# Nanobody mutations against an isoprenyl transferase

The target was an isoprenyl transferase, an enzyme of the kind that joins isoprene units into longer chains. The site was a stretch of helices and loops with a mix of charged, small polar and hydrophobic side chains.

Target sequence: MLKVPRHIAVIMDGNGRWAKKRLLPRVVGHREGVKRLKEIVRACGELGISYLTLFTFSSENWDRPKEEVSELMKMLERGLRDEIEELDENNVRFEAIGRLDELPDEVQEGLNSMREKLKKNTGLILVLALNYGGRQEIVDMAVKAARLVQRGETSIESINDSTFSSFQYLPDLPEPDLLIRTGNEKRISNFLLWQLAYTELYFTDKLWPEFTRGELEKAIADYSKRERRFGRIKD

Starting nanobody: QVQLQESGGGLVQAGGSLRLSCAASGSTLSRYLVTWYRQAPGKQREWVATMTANGIINYASSVEGRFTLSRDNAKNTVYLQMNSLKPEDTAVYYCNLIRGDDAYWGQGTQVTVSS

Predicted complex (target, then binder):
């Protein structure tokens, strides 16, 4: 029996390269990526994982061509609308993190609707990181703490690494146990900078559309063999 | 609507003990950063102890070793056990809840430590 991580975080890379290698339009790679995402969400629920956090749209992605950004937002809006029923049937809860108020109104409405409709479920919690940057989250945490101190609602003396963690976008979310990045890049790319401090990192050369349930199970098996460190000195 | 009710204050001799309670209604207390503050007459509000939602506790150096913070999730209540009380501990004690940009305060409970 595999020891499963409670919380998996994923950087889904390689959709464009997958399509390019096959001489297909970029949109086909994105559609294949969505199909894979749906399969991995289902697999995580069946494997008993409690939290799955997906790096879905970084704050740096606004710099892409306007037409591409618009298409990604349309795909997101459509997915939020169309996938509620299936997620509900699979007992999935939903959350989002990031500067969500900067997203198009239709996307914000879709996020709120999905969160509300799925809130009574007790299975896997799916977390989408949208308009998300790790540096941005840390700054937003600092601003929240500073405003509370300024208003006399908290004190400088009460702030430390454990209490500061309470100002995250989603304070109830436990830190990830395992980070998976597909697409043959070995870096964090501004994802969950605060939360990854003790997370096991798994990098694979598979492109996201190639990251099957079997590949997920390989990553979990690798995680299960590791000896975890929590910042302690160990021989 | 979140509401807090502090209780357990009173008059006690130096060296004695008191247990303060902070009961929450309108929301689940374990979702919040819970802090006790105290304010003596003519002085600024002083941080005493904080418990995070995950149960990590921090104390001010002035009370560490004498005060113990705990939580009863079934009663939706946080407790501050105050032992080895000193006249300097005399103050109104306030419970504070923080989540995100929201902050909630109780009305306070008076603790008086006589010499």
């Amino acid at each position: 029996m595999l020891k499963v991580p409670r919380h998996i975080a994923v950087i889904m890379d390689g959709n464009g390269r997958w399509a390019k290698k096959r001489l297909l339009p970029r949109v086909v790679g994105h559609r294949e990526g969505v199909k894979r995402l749906k399969e991995i969400v289902r697999a995580c629920g069946e494997l008993g994982i409690s939290y799955l956090t997906l790096f879905t749209f970084s704050s740096e992605n606004w710099d892409r061509p306007k037409e591409e950004v618009s298409e990604l937002m349309k795909m997101l809006e459509r997915g939020l609308r169309d996938e509620i029923e299936e997620l509900d049937e699979n007992n999935v809860r939903f959350e989002a993190i990031g500067r969500l108020d900067e997203l198009p109104d239709e996307v914000q409405e879709g996020l709120n609707s999905m969160r509300e409709k799925l809130k009574k479920n007790t299975g896997l919690i799916l977390v989408l990181a949208l308009n998300y940057g790790g540096r941005q989250e840390i700054v937003d945490m600092a601003v929240k703490a500073a405003r509370l101190v300024q208003r006399g609602e908290t004190s400088i003396e009460s702030i430390n690494d454990s209490t500061f963690s309470s100002f995250q976008y989603l304070p109830d979310l436990p830190e990830p146990d395992l980070l998976i990045r597909t697409g043959n890049e070995k870096r964090i790319s501004n994802f969950l900078l605060w939360q990854l401090a003790y997370t096991e990192l798994y990098f694979t050369d598979k492109l996201w559309p190639e990251f099957t349930r079997g590949e997920l199970e390989k990553a979990i098996a690798d995680y299960s063999k590791r000896e975890r460190r929590f910042g302690r000195i160990k021989d | 609507q979140v509401q807090l009710q502090e209780s357990g204050g009173g008059l006690v001799q130096a060296g004695g003990s008191l247990r303060l309670s902070c009961a929450a209604s309108g929301s689940t207390l374990s979702r919040y950063l819970v802090t006790w503050y105290r304010q003596a007459p003519g002085k600024q509000r002083e941080w005493v102890a904080t418990m995070t939602a995950n149960g990590i506790i921090n104390y001010a150096s002035s009370v560490e070793g004498r005060f113990t913070l705990s939580r009863d999730n079934a009663k939706n209540t946080v407790y501050l056990q105050m032992n080895s009380l000193k006249p300097e501990d005399t103050a109104v004690y306030y419970c504070n809840l923080i989540r995100g940009d929201d902050a909630y305060w109780g009305q306070g409970t008076q603790v008086t430590v006589s010499s």

Residues are numbered sequentially along each chain, not by an antibody scheme. All structures and effects on binding were computed, and none was tested by experiment.

## I56L

The CDR2 mutation I56L gave a poorer predicted binder than the starting design, which served as the running best. I56 had rested against target S162, whereas the leucine variant could not be placed reliably. The two side chains are isomers, so shape probably mattered more here than hydrophobicity.

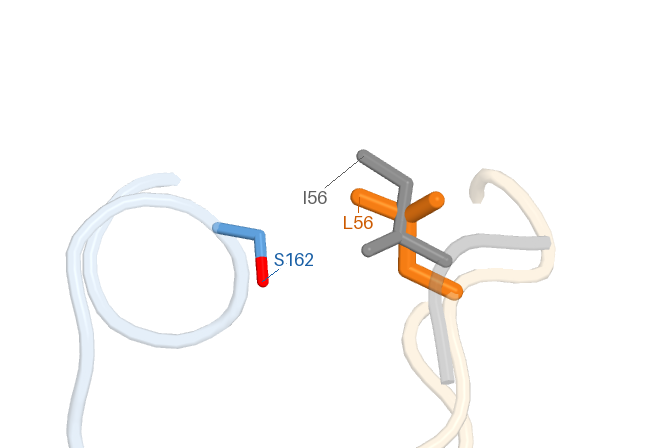
I56L beside target S162, with the old side chain in gray, the new one in orange and the target in blue. In every panel, a dashed line is a polar contact in that particular model; the text goes by what most predictions agree on, which may be fewer bonds.

## L33F

With L33F in CDR1, predicted affinity decreased sharply. L33 had packed against target T163 and S166, and the variant had no dependable binding geometry. An aromatic ring may have been too bulky to sit against this helix.

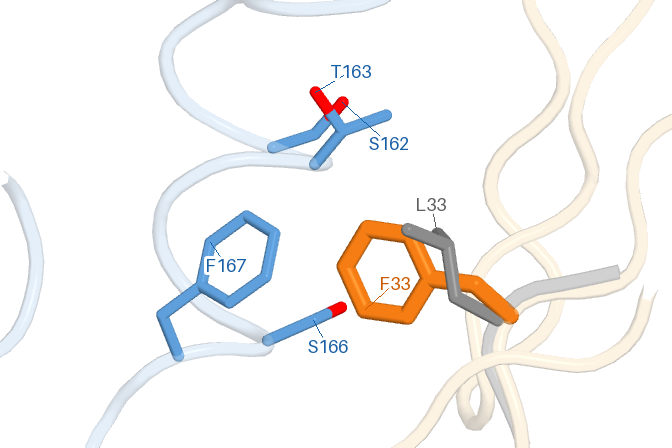
L33F overlaid on the earlier pose, with target S162, T163, S166 and F167.

## T52A

T52A, in CDR2, was about level with the running best by the score and was not kept. Alanine touched target S162 and T163 as threonine had, although binder L33 lost its contact with target S166. The threonine hydroxyl therefore seemed to contribute little.

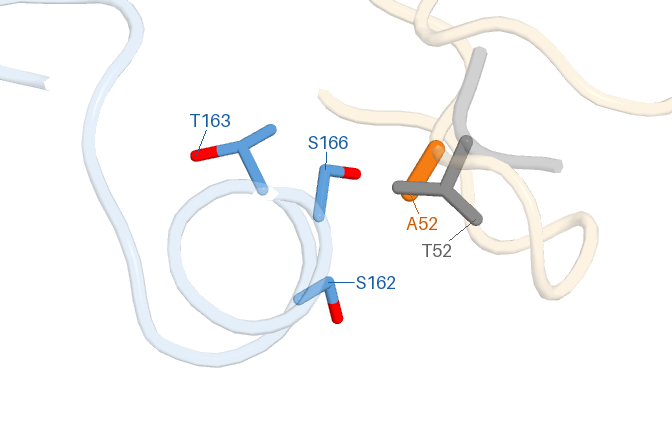
T52A with target S162, T163 and S166.

## D101S

The CDR3 variant D101S was far inferior by the score. D101 had hydrogen-bonded to target R151 through its own backbone, a bond serine could also make in principle, yet the modeled complex became uncertain. Losing a negative charge near target K144 and R151 was a plausible cause.

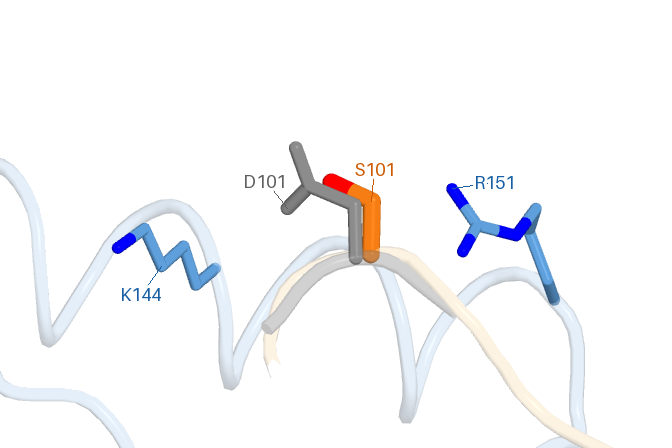
D101S overlaid on the earlier pose, with target K144 and R151.

## R99K

Predicted affinity decreased with R99K in CDR3. R99 had formed a salt bridge with target D172, and no trustworthy placement emerged with lysine. Since the charge was preserved, the reach or hydrogen-bonding geometry of arginine may have been what counted.

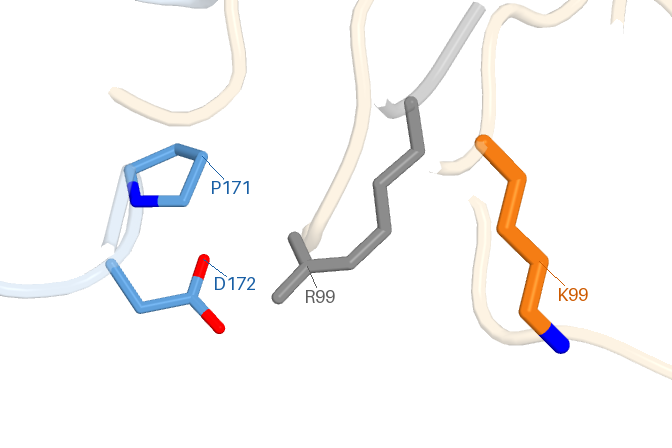
R99K overlaid on the earlier pose, with target P171 and D172.

## A103N

A103N, late in CDR3, made a much poorer predicted binder. The alanine methyl had lain against target E153, while the contacts of asparagine could not be established. A larger, polar group may have fitted badly in that space.

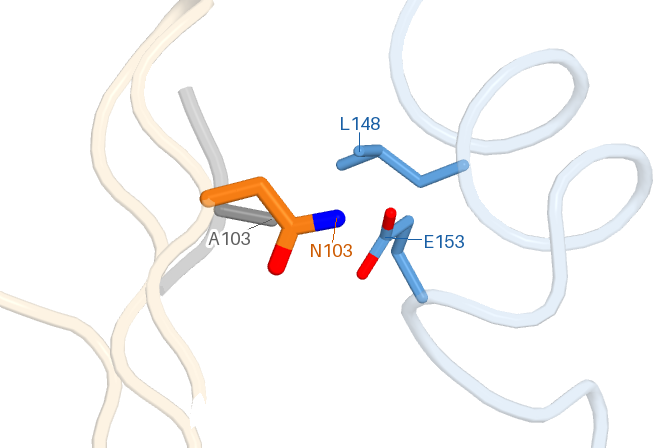
A103N overlaid on the earlier pose, with target L148 and E153.

## N96R

At the base of CDR3, N96R caused a large decrease in predicted affinity. N96 had hydrogen-bonded to the backbone of target E153, and the variant lacked a well-defined pose. Arginine can also donate hydrogen bonds, but was probably too long to make this one.

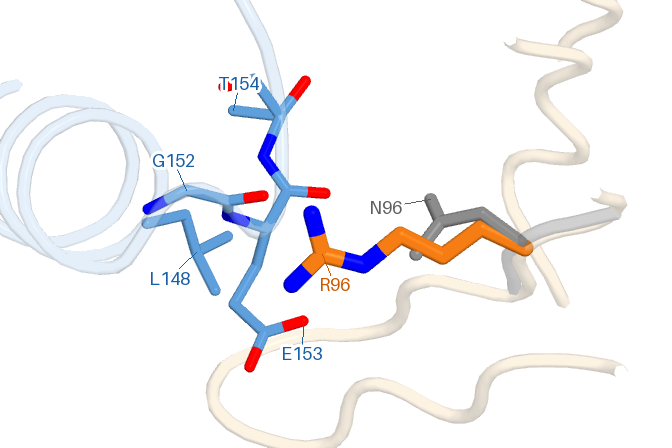
N96R overlaid on the earlier pose, with target L148, G152, E153 and T154.

## L33K

The CDR1 mutation L33K was far inferior to the running best by the score. Leucine's packing against target T163 and S166 gave way to an uncertain interface. The likely cost was partly burying a charge beside uncharged target residues.

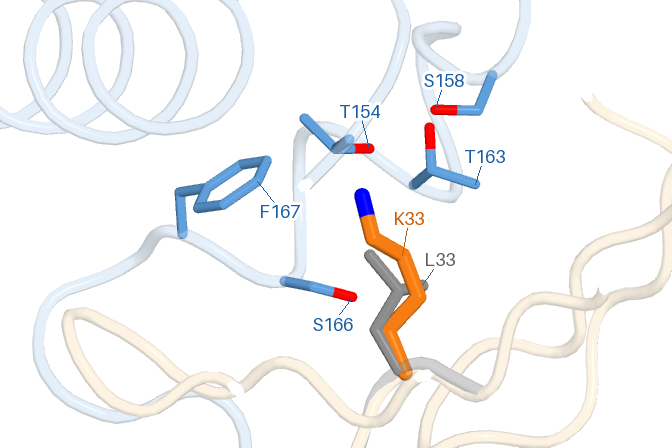
L33K overlaid on the earlier pose, with target T154, S158, T163, S166 and F167.

## G100V

G100V in CDR3 produced a much poorer predicted binder. Glycine had only grazed target L148 and F167, and the valine variant was not positioned convincingly. Branching close to the backbone may have strained the loop or crowded the target, with no polar group to compensate.

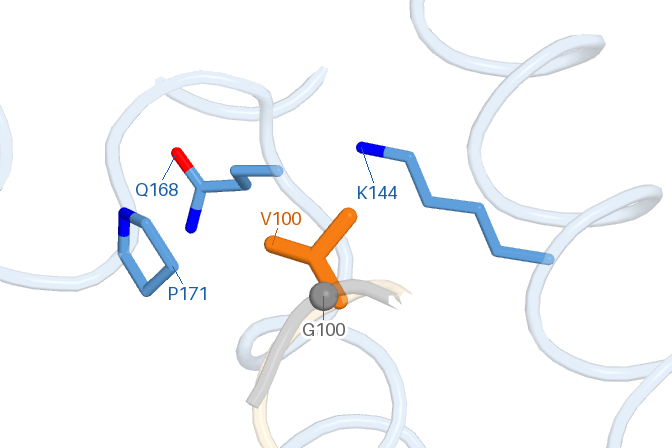
G100V overlaid on the earlier pose, with target K144, Q168 and P171.

## A103M

The CDR3 variant A103M was inferior by the score. No reliable contact replaced that of alanine with target E153. Methionine is nonpolar and asparagine polar, so their shared decline pointed to size as the problem.

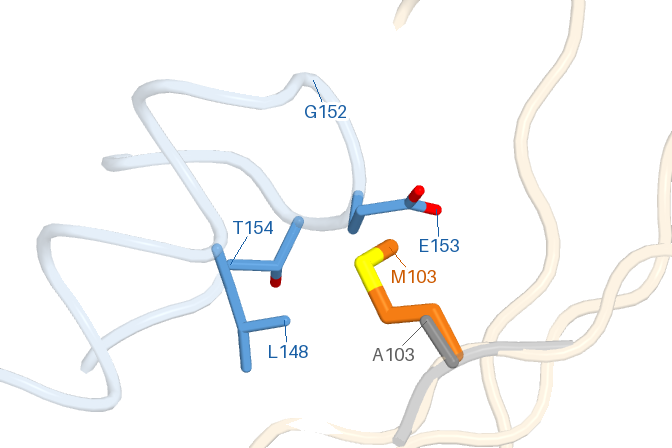
A103M overlaid on the earlier pose, with target L148, G152, E153 and T154.

## A103Y

With A103Y at the same position, predicted affinity decreased steeply. Where alanine had fitted against target E153, the arrangement was again unresolved. All three larger residues did worse, suggesting a tight space, and methionine's flexibility may have softened its penalty.

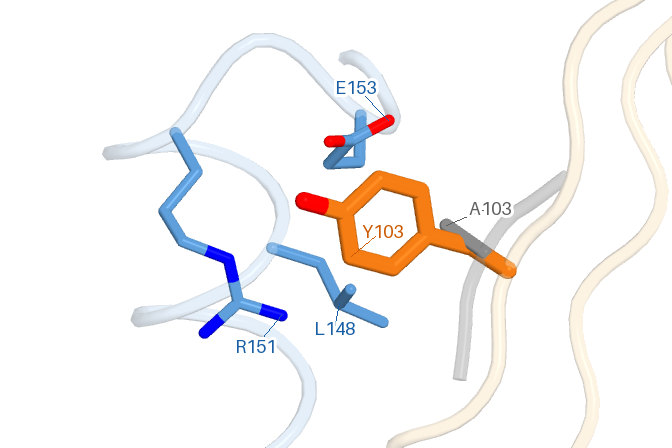
A103Y overlaid on the earlier pose, with target L148, R151 and E153.

## G100Q

G100Q in CDR3 gave a better predicted binder and became the running best. In place of glycine's glancing contacts, glutamine hydrogen-bonded to target K144 and to the backbone of Q168 and Y169, and packed against P171. The contrast with valine suggested that there was room for a side chain that was slender near the backbone and ended in a polar group.

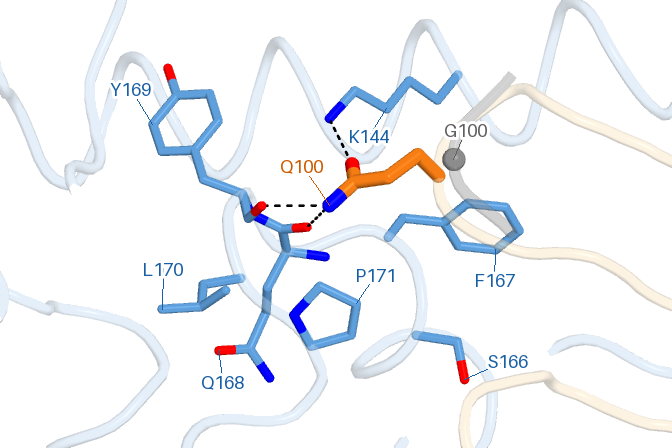
G100Q with target K144 and the stretch from S166 to P171.

## L33P

Added to the G100Q design, L33P in CDR1 was far inferior by the score and was dropped. L33 had contacted target T163 in that design, and the proline variant found no secure placement. Proline lacks both leucine's reach and a backbone NH, so it may have disturbed the local fold as well as the packing.

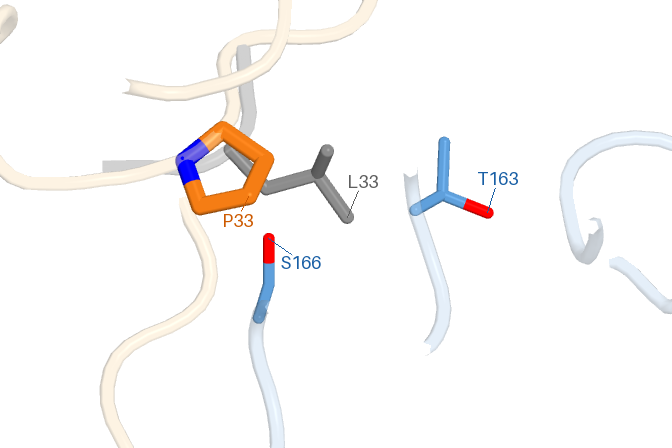
L33P overlaid on the earlier pose, with target T163 and S166.

## A53N

Added to the G100Q design, A53N in CDR2 increased predicted affinity greatly and was carried forward. Alanine had made no consistent contact, whereas asparagine hydrogen-bonded to target D172. The amide apparently bridged a gap, giving a second partner to the carboxylate already paired with binder R99.

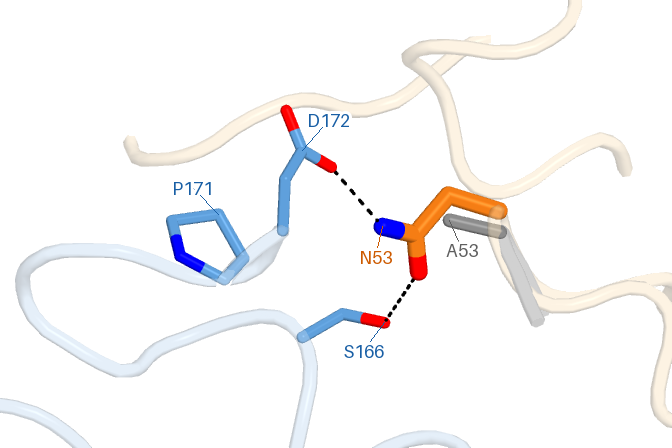
A53N with target S166, P171 and D172.

## D101E

The CDR3 mutation D101E, made alongside A53N and G100Q, was superior by the score and was kept. Glutamate retained the backbone hydrogen bond to target R151, added salt bridges with R147 and R151, and packed against K144. Binder Q100 also gained packing against target K144. The extra methylene probably brought the carboxylate within reach of the arginines, a reading consistent with the decline when serine removed the charge.

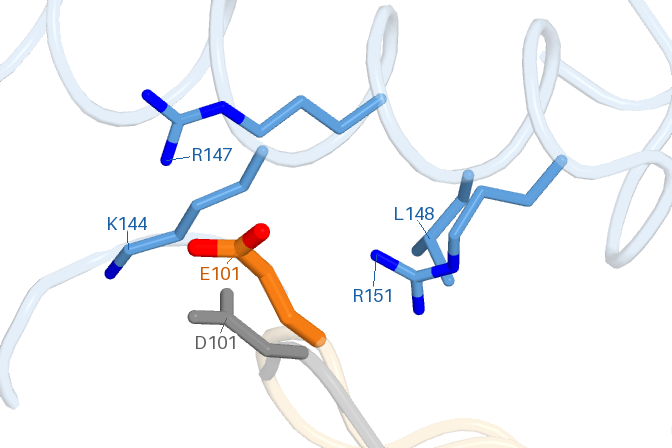
D101E with target K144, R147, L148 and R151.

## A53N, G100Q and D101E together

The best design overall carried these three mutations. It was a far better predicted binder than the start, and its interface was modeled with confidence.

Final nanobody: QVQLQESGGGLVQAGGSLRLSCAASGSTLSRYLVTWYRQAPGKQREWVATMTNNGIINYASSVEGRFTLSRDNAKNTVYLQMNSLKPEDTAVYYCNLIRQEDAYWGQGTQVTVSS

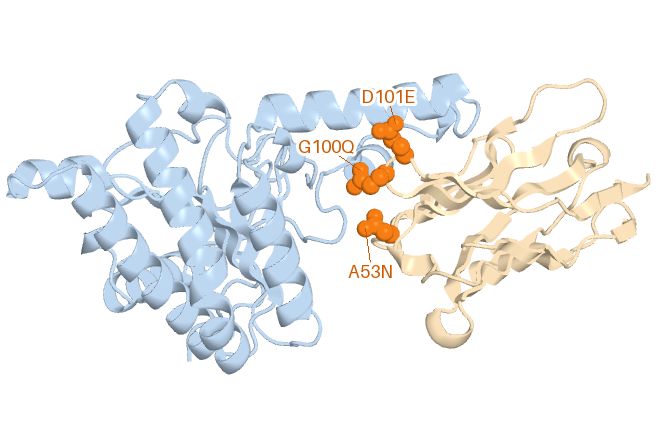
The whole final complex, with the target in pale blue, the binder in pale orange and the side chains of A53N, G100Q and D101E as orange spheres.

The predictions favored polar side chains long enough to reach the target's charged groups and exposed backbone. On the binder, that meant glutamate at 101 for target R147 and R151, glutamine at 100 for target K144 and the Q168 backbone, and asparagine at 53 with arginine at 99 for target D172.

They also favored keeping the existing close fits: binder L33 against target T163, S166 and F167, binder I56 against target S162, and the short N96 and small A103 against target E153. Binder position 52 accepted either threonine or alanine. Other binder residues contributed packing (W47, T50, I98 and W105) or hydrogen bonds (Y37, R45, N58 and W105), but were never varied.

The changes to avoid in the binder, according to the predictions, were added bulk at 103, arginine at 96, phenylalanine, lysine or proline at 33, valine at 100 and loss of the acid at 101. Even the conservative I56L and R99K lowered predicted affinity, suggesting that this site was sensitive to length and shape as well as chemical class.